# Reading a nanobody's interface with ribosomal protein uL24

The target is large ribosomal subunit protein uL24 from Nitratidesulfovibrio vulgaris: MKQFRIRKDDKVVVIAGKDKGKIGKVLKVLPKKDGVLVEKVNMVKRHMRANPYRQQPGGIIEKEMPLDISNVMVMCDACAKATKVGYRYTEDGKKVRFCKKCNEIIG

The starting binder is a 122-residue nanobody: EVQLVESGGGVVQPGGSLRLSCAASGFTFPRFDMYWYRQAAGIERELIASIYTDGSTDYVDSVKGRFTISRDNSENTMYLQMNSLRAEDTGLYYCAAAGFGSARTDDYYIYWGQGTLVTVSS

Backbone model:
């Protein structure tokens, strides 16, 4: 079964497409679409209708749209490199992610 | 050994200009996209300008029309011409090189310089 190594709250860099080079935090992983929402990346403008129940006057807002998960890589905080993510087990048996470039635990 | 060395930072008055340089070594410079990032105090590093291997460029809106990125592949050097500088342009400016290391690998690399400080103040 394919599992994505990227999780919510990871820092990622866009490695392909129109947003290449942008860095942002993962807001949500969309496994069924092979997609990811990244804060302030792949923005579109939406017209929001006024909502009397929420006392929202309406207007134009910006919203993140999904990126293909293959277009991003995890940024390691320890070494500031884009990295593939590995798995290993701690002494107490917990599975953790690690940076394959500097071997620091990501979480 | 990959090295990226920024220079040209300094203190300048609002409305002034600076030219940053990024000298690169240790990799095949023409095969890498080049970027400028900046980091203001207490803020995450942000991408501000890009120059790709085909020579095309992108800018964030806050610098468009004021900043010009360029590269010289024969000198392995990237530049950032910054005009009409404003106080909000103050920060540490990082050169970055990004790309795949070889044609036969999926490994993506990002290399960082140490940064050069730009201060815009009266």
């Amino acid at each position: 079964m394919k599992q994505f190594r990227i999780r919510k709250d990871d820092k990622v860099v866009v490695i392909a497409g129109k947003d290449k080079g942008k860095i942002g935090k993962v807001l949500k992983v969309l496994p069924k679409k092979d997609g990811v929402l990244v804060e302030k990346v792949n923005m579109v403008k939406r017209h929001m209708r006024a909502n009397p129940y929420r006392q929202q006057p309406g207007g134009i807002i910006e919203k993140e749209m999904p990126l293909d998960i293959s277009n991003v890589m995890v940024m390691c905080d320890a070494c500031a490199k884009a990295t593939k993510v590995g798995y290993r087990y701690t002494e107490d048996g917990k599975k953790v992610r690690f940076c394959k470039k500097c071997n620091e635990i990501i979480g | 050994e990959v090295q990226l060395v920024e220079s040209g930072g300094g203190v300048v008055q609002p409305g002034g200009s600076l030219r940053l340089s990024c000298a690169a070594s240790g990799f095949t410079f023409p095969r890498f996209d080049m970027y400028w990032y900046r980091q203001a105090a207490g803020i995450e590093r942000e991408l501000i300008a890009s120059i790709y291997t085909d020579g095309s460029t992108d800018y964030v809106d806050s610098v468009k029309g004021r900043f010009t990125i360029s590269r010289d592949n024969s000198e392995n050097t990237m530049y950032l011409q910054m005009n009409s500088l404003r106080a909000e342009d103050t920060g540490l400016y990082y050169c970055a090189a990004a790309g795949f290391g070889s044609a036969r690998t999926d490994d993506y690399y990002i290399y960082w310089g140490q940064g050069t400080l730009v201060t815009v103040s009266s």

The target site combines nonpolar residues (Val13, Ile15, Ile23, Met73, Met75, Ala80, Ala82) with lysines, including Lys20, Lys84 and Lys101. Numbering runs sequentially along each chain and follows no antibody scheme.

Initially, binder Asp33 and Tyr52 meet target Lys20, while binder Tyr35, Tyr37 and Leu47 gather around target Gly21. The binder's Tyr108, Ile110 and Trp112 cover nonpolar surface.

All structures and outcomes here come from computation, with no affinity measured. Each design is compared with its parent, the best design so far.

## Design 1

What is the net effect of mutating binder aspartate 106 to serine and tyrosine 109 to phenylalanine?

A net loss in binding is predicted. In the parent, these CDR3 residues graze target Lys84 and Lys101, respectively. The variant has no reliable pose, so its contacts cannot be read. Removing a charge and a hydroxyl near lysines may be costly, but their effects are not separated. The parent stays.

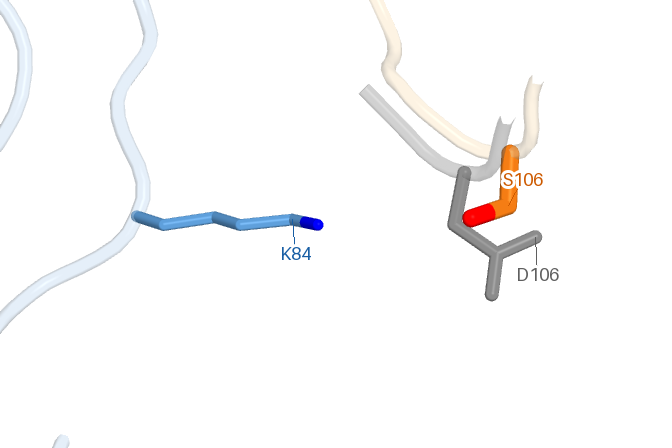
Aspartate 106 to serine is shown near target Lys84, with the old side chain gray, the new one orange and target residues blue. Each close-up shows one of several predicted models, with close polar atoms joined by dashes; the text follows the consensus of the predictions, so the two can differ.

## Design 2

How does mutating binder glycine 101 to proline, tyrosine 109 to glutamate and isoleucine 110 to phenylalanine alter recognition?

Predicted recognition improves. Within CDR3, Glu109 forms a salt bridge with target Lys101, which tyrosine only brushed. The larger Phe110 keeps isoleucine's contact with target Val13 and also reaches Met75. Binder position 101 makes no lasting contact either way, while binder Asp106 gains a salt bridge to target Lys84.

Charge pairing and fuller packing plausibly help, though no single mutation can take the credit. All three carry forward.

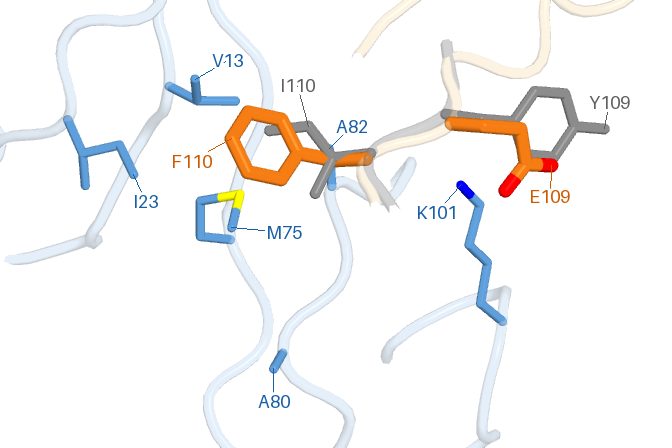
Isoleucine 110 to phenylalanine and tyrosine 109 to glutamate appear with target residues including Val13, Met75 and Lys101.

## Design 3

What's the verdict on binder aspartate 106 to serine alone?

Unfavorable, with weaker binding expected. The salt bridge to target Lys84 gives way to a glancing touch, and binder Leu47 loses its packing against target Gly21. A neutral serine probably complements this lysine-rich surface less well. Design 2 remains the parent.

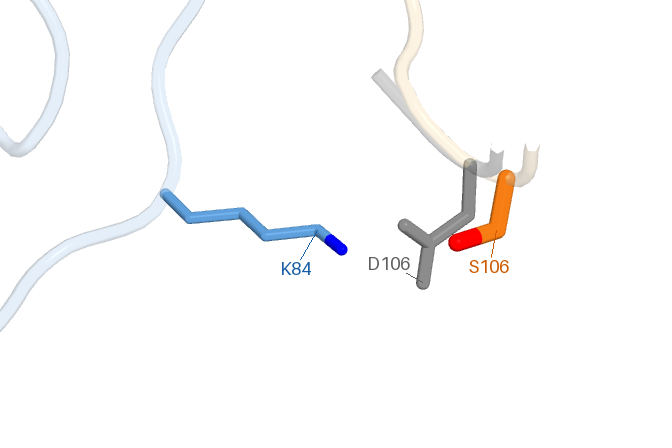
Aspartate 106 to serine is drawn beside target Lys84.

## Design 4

What is the net effect of combining binder aspartate 106 to serine with glutamate 109 to phenylalanine?

The computed loss in binding is large. The acidic partners of target Lys84 and Lys101 are both gone, and the binder cannot be placed with confidence. Serine alone costs less in design 3, which suggests that replacing Glu109 adds damage of its own. Neither mutation is kept.

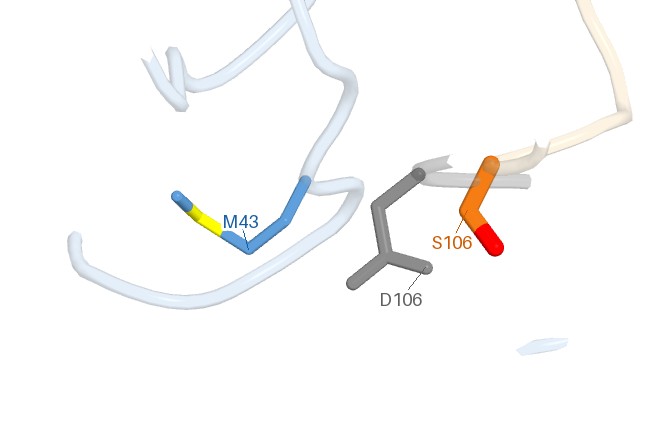
Aspartate 106 to serine appears with target Met43, the parent overlaid on the variant's pose.

## Design 5

How does binder glutamate 109 to aspartate affect recognition?

Modelled recognition probably worsens. Aspartate keeps the charge but is one methylene shorter, and here the salt bridge to target Lys101 fades to a marginal contact. Binder Asp106 meanwhile gains packing against target Lys84. Glutamate's length may make its pairing easier to achieve, and it is retained.

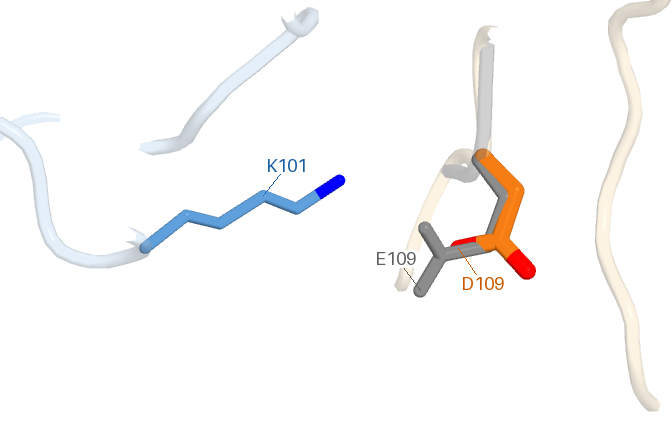
Glutamate 109 to aspartate is shown with target Lys101.

## Design 6

What's the verdict on binder tyrosine 108 to phenylalanine?

Indifferent, with no real change in predicted binding. Either ring at this CDR3 position rests on target Ile15, Met73 and Ala82, and the backbone hydrogen bond to target Lys101 persists. The hydroxyl therefore seems dispensable. Binder Asp106 loses its salt bridge to target Lys84 without evident cost, so that bridge alone may not explain design 3. The parent is unchanged.

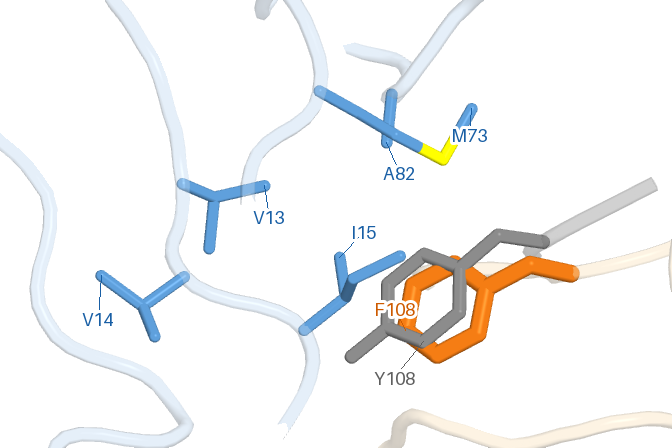
Tyrosine 108 to phenylalanine is drawn among target Val13, Val14, Ile15, Met73 and Ala82.

## Design 7

What is the net effect of mutating binder tyrosine 52 to phenylalanine?

A net gain in binding is predicted. This CDR2 ring lies against target Lys20 before and after, so the contacts do not explain the gain. Lysine has a long hydrocarbon stem, and a ring without a hydroxyl may sit against it more comfortably. This design becomes the parent.

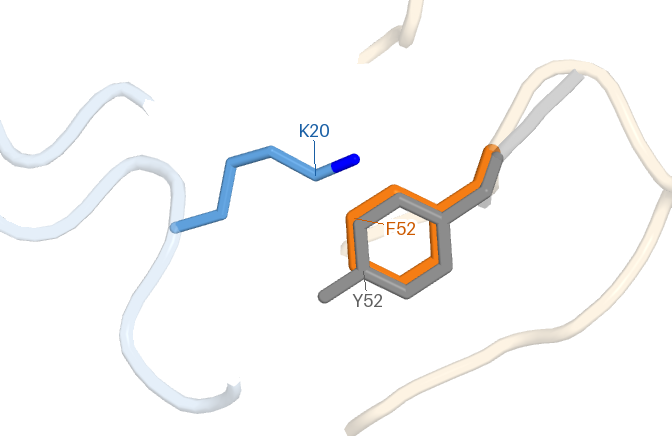
Tyrosine 52 to phenylalanine appears beside target Lys20.

## Design 8

How does recognition respond to binder phenylalanine 52 to glutamine, glutamate 109 to tyrosine and phenylalanine 110 to valine?

Computed recognition worsens greatly. In the parent, these positions supply a ring against target Lys20, a salt bridge to Lys101 and nonpolar contact with Val13. No trustworthy pose emerges for the variant. Losing the charge and both phenylalanines is a plausible cause, but the blame cannot be divided. Design 7 stays the parent.

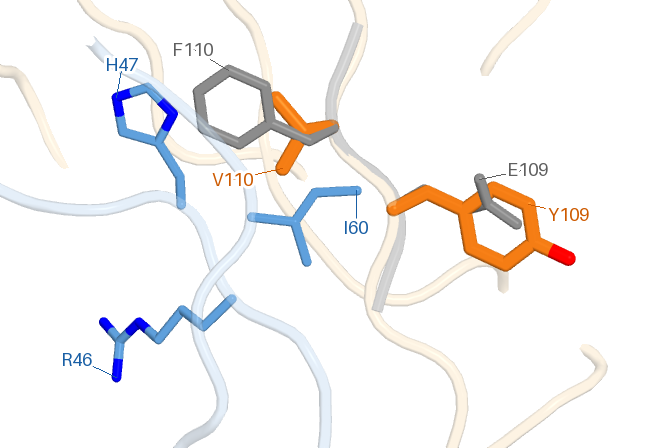
Phenylalanine 110 to valine and glutamate 109 to tyrosine appear with target Arg46, His47 and Ile60, the parent overlaid on the variant's pose.

## Design 9

What's the verdict on binder alanine 98 to glycine with phenylalanine 100 to arginine?

Favorable, with stronger binding expected. Neither CDR3 position steadily touches the target in the parent, and afterward Arg100 merely skims target Ile15. These contacts offer little explanation. Glycine may let the loop settle differently, or arginine may tolerate solvent better than phenylalanine. Both mutations pass into the new parent.

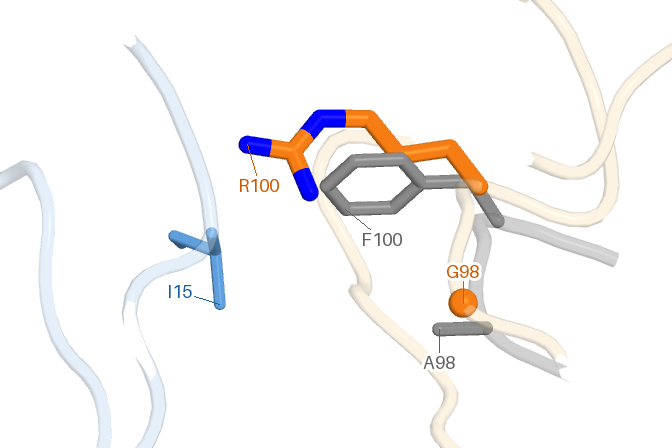
Phenylalanine 100 to arginine and alanine 98 to glycine are shown with target Ile15.

## Design 10

What is the net effect of binder alanine 103 to proline plus glutamate 109 to aspartate?

A slight loss in binding is predicted. CDR3 position 103 has no stable target contact in either form. This time Asp109 holds the salt bridge to target Lys101, so the shorter acid can reach.

Binder Asp106 and Asp107 gain bridges to target Lys84 and Lys101, respectively, and binder Phe110 meets target Ile23. However, binder Trp112 loses its packing against target Ala80. Added contacts evidently need not make a better design, and design 9 remains the parent.

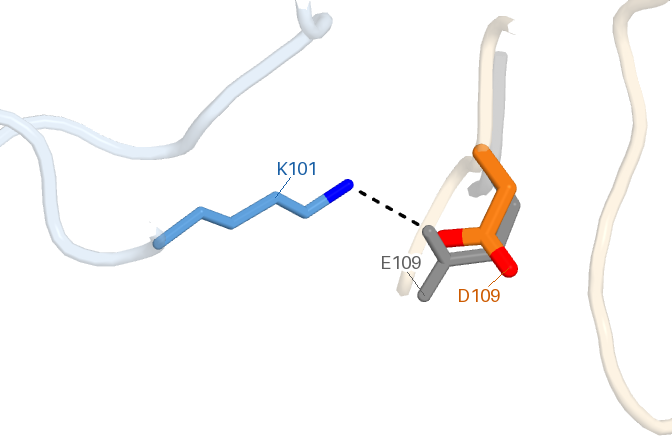
Glutamate 109 to aspartate is drawn beside target Lys101.

## Design 11

How does mutating binder aspartate 33 to glutamate, phenylalanine 52 to glutamine and arginine 100 to leucine alter recognition?

Predicted recognition is far worse. In CDR1, Glu33 keeps the salt bridge to target Lys20 and adds packing, but Gln52 hardly meets that lysine. Leu100 lacks arginine's light touch on target Ile15.

Elsewhere, binder Phe110 loses its packing with target Val13, and binder Asp61 approaches the like-charged target Glu62. These changes apparently outweigh a new bridge from binder Glu44 to target Lys11 and packing of binder Asp106 against target Lys84. No mutation is isolated, and none is kept.

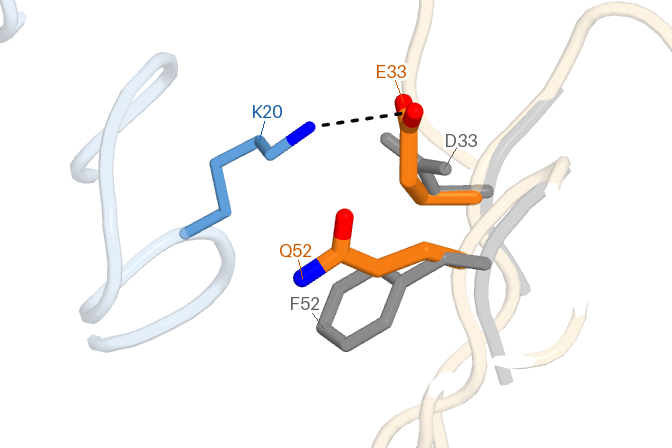
Aspartate 33 to glutamate and phenylalanine 52 to glutamine appear with target Lys20.

## Design 12

What's the verdict on binder serine 50 to glutamate, arginine 100 to leucine and tyrosine 108 to leucine?

Strongly unfavorable, with much weaker binding expected. In the parent, CDR2 Ser50 grazes target Lys20 and Arg100 grazes target Ile15. Binder Tyr108 covers target Ile15 and Met73 while its backbone hydrogen-bonds to Lys101.

The variant's placement is too uncertain to interpret. Leucine may cover that patch less well than a ring, or glutamate may crowd position 50, but the cause is unresolved. The parent stands.

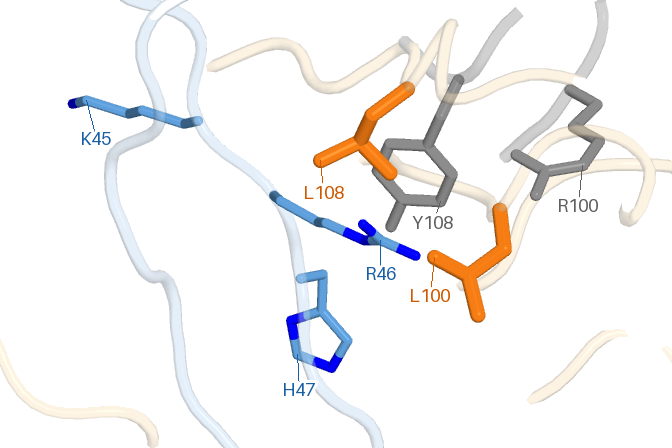
Tyrosine 108 to leucine and arginine 100 to leucine appear with target Lys45, Arg46 and His47, the parent overlaid on the variant's pose.

## Design 13

What is the net effect of mutating binder phenylalanine 52 to tryptophan?

Essentially no net effect is predicted. The larger ring still leans on target Lys20, and binder framework residue Glu44 gains a salt bridge to target Lys11. The site seems to accommodate the extra bulk without rewarding it, and Phe52 stays.

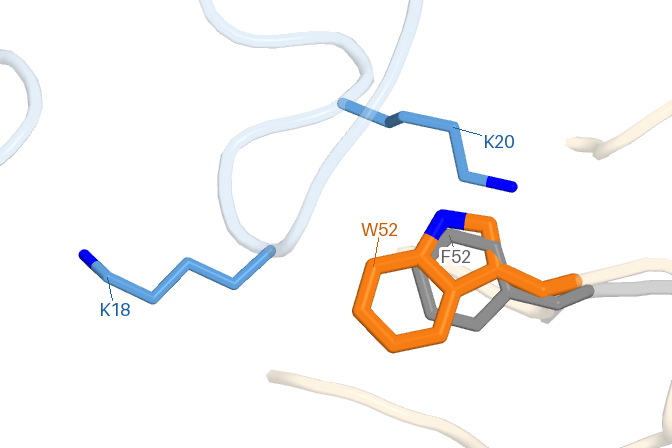
Phenylalanine 52 to tryptophan is shown with target Lys18 and Lys20.

## Design 14

How does binder proline 101 to valine affect recognition?

Modelled recognition is about the same. Neither residue makes a persistent target contact, although target Lys84 gains a backbone hydrogen bond with binder Asp106 and a salt bridge with binder Asp107. Proline's rigidity appears unnecessary in this setting. The parent is retained.

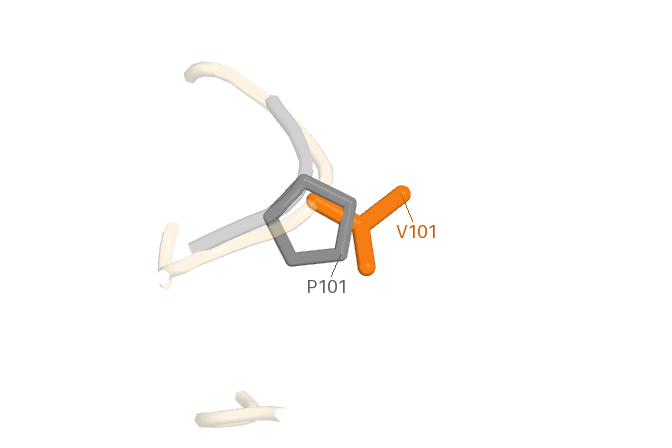
Proline 101 to valine is shown with no target residue near enough to draw.

## The overall best design

Design 9 ranks best overall: EVQLVESGGGVVQPGGSLRLSCAASGFTFPRFDMYWYRQAAGIERELIASIFTDGSTDYVDSVKGRFTISRDNSENTMYLQMNSLRAEDTGLYYCAAGGRPSARTDDYEFYWGQGTLVTVSS

It carries Phe52, Gly98, Arg100, Pro101, Glu109 and Phe110. Its predicted binding is far better than the starting design's, and confidence in its modelled interface is moderate.

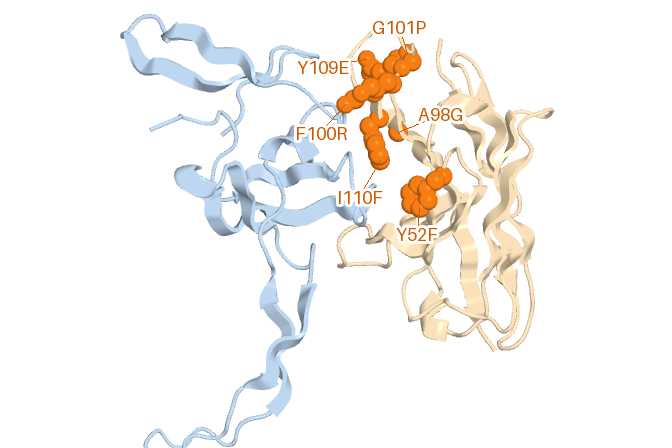
The whole final complex shows the target in pale blue and the binder in pale orange, with side chains that differ from the start as orange spheres.

## What this target wants from a binder

The predictions favor aromatic side chains over the target's nonpolar surface. Binder position 108, as tyrosine or phenylalanine, covers target Ile15 and Met73. Binder Phe110 covers target Val13 and Met75, and binder Trp112 covers target Ile23, Met75 and Ala80. Binder Tyr35, Tyr37 and Leu47 hold the region around target Gly21, though neither they nor Trp112 are varied.

For the target's lysines, the predictions favor acids and a ring. Target Lys20 pairs with binder Asp33 and rests against phenylalanine or tryptophan at binder position 52. Target Lys101 suits an acid at binder position 109, probably glutamate. Binder Asp106 is preferred to serine, although its bridge to target Lys84 comes and goes.

They argue against removing those CDR3 acids. They also caution against replacing the rings at binder positions 52, 108 and 110 with nonaromatic side chains, though that evidence comes only from combined mutations.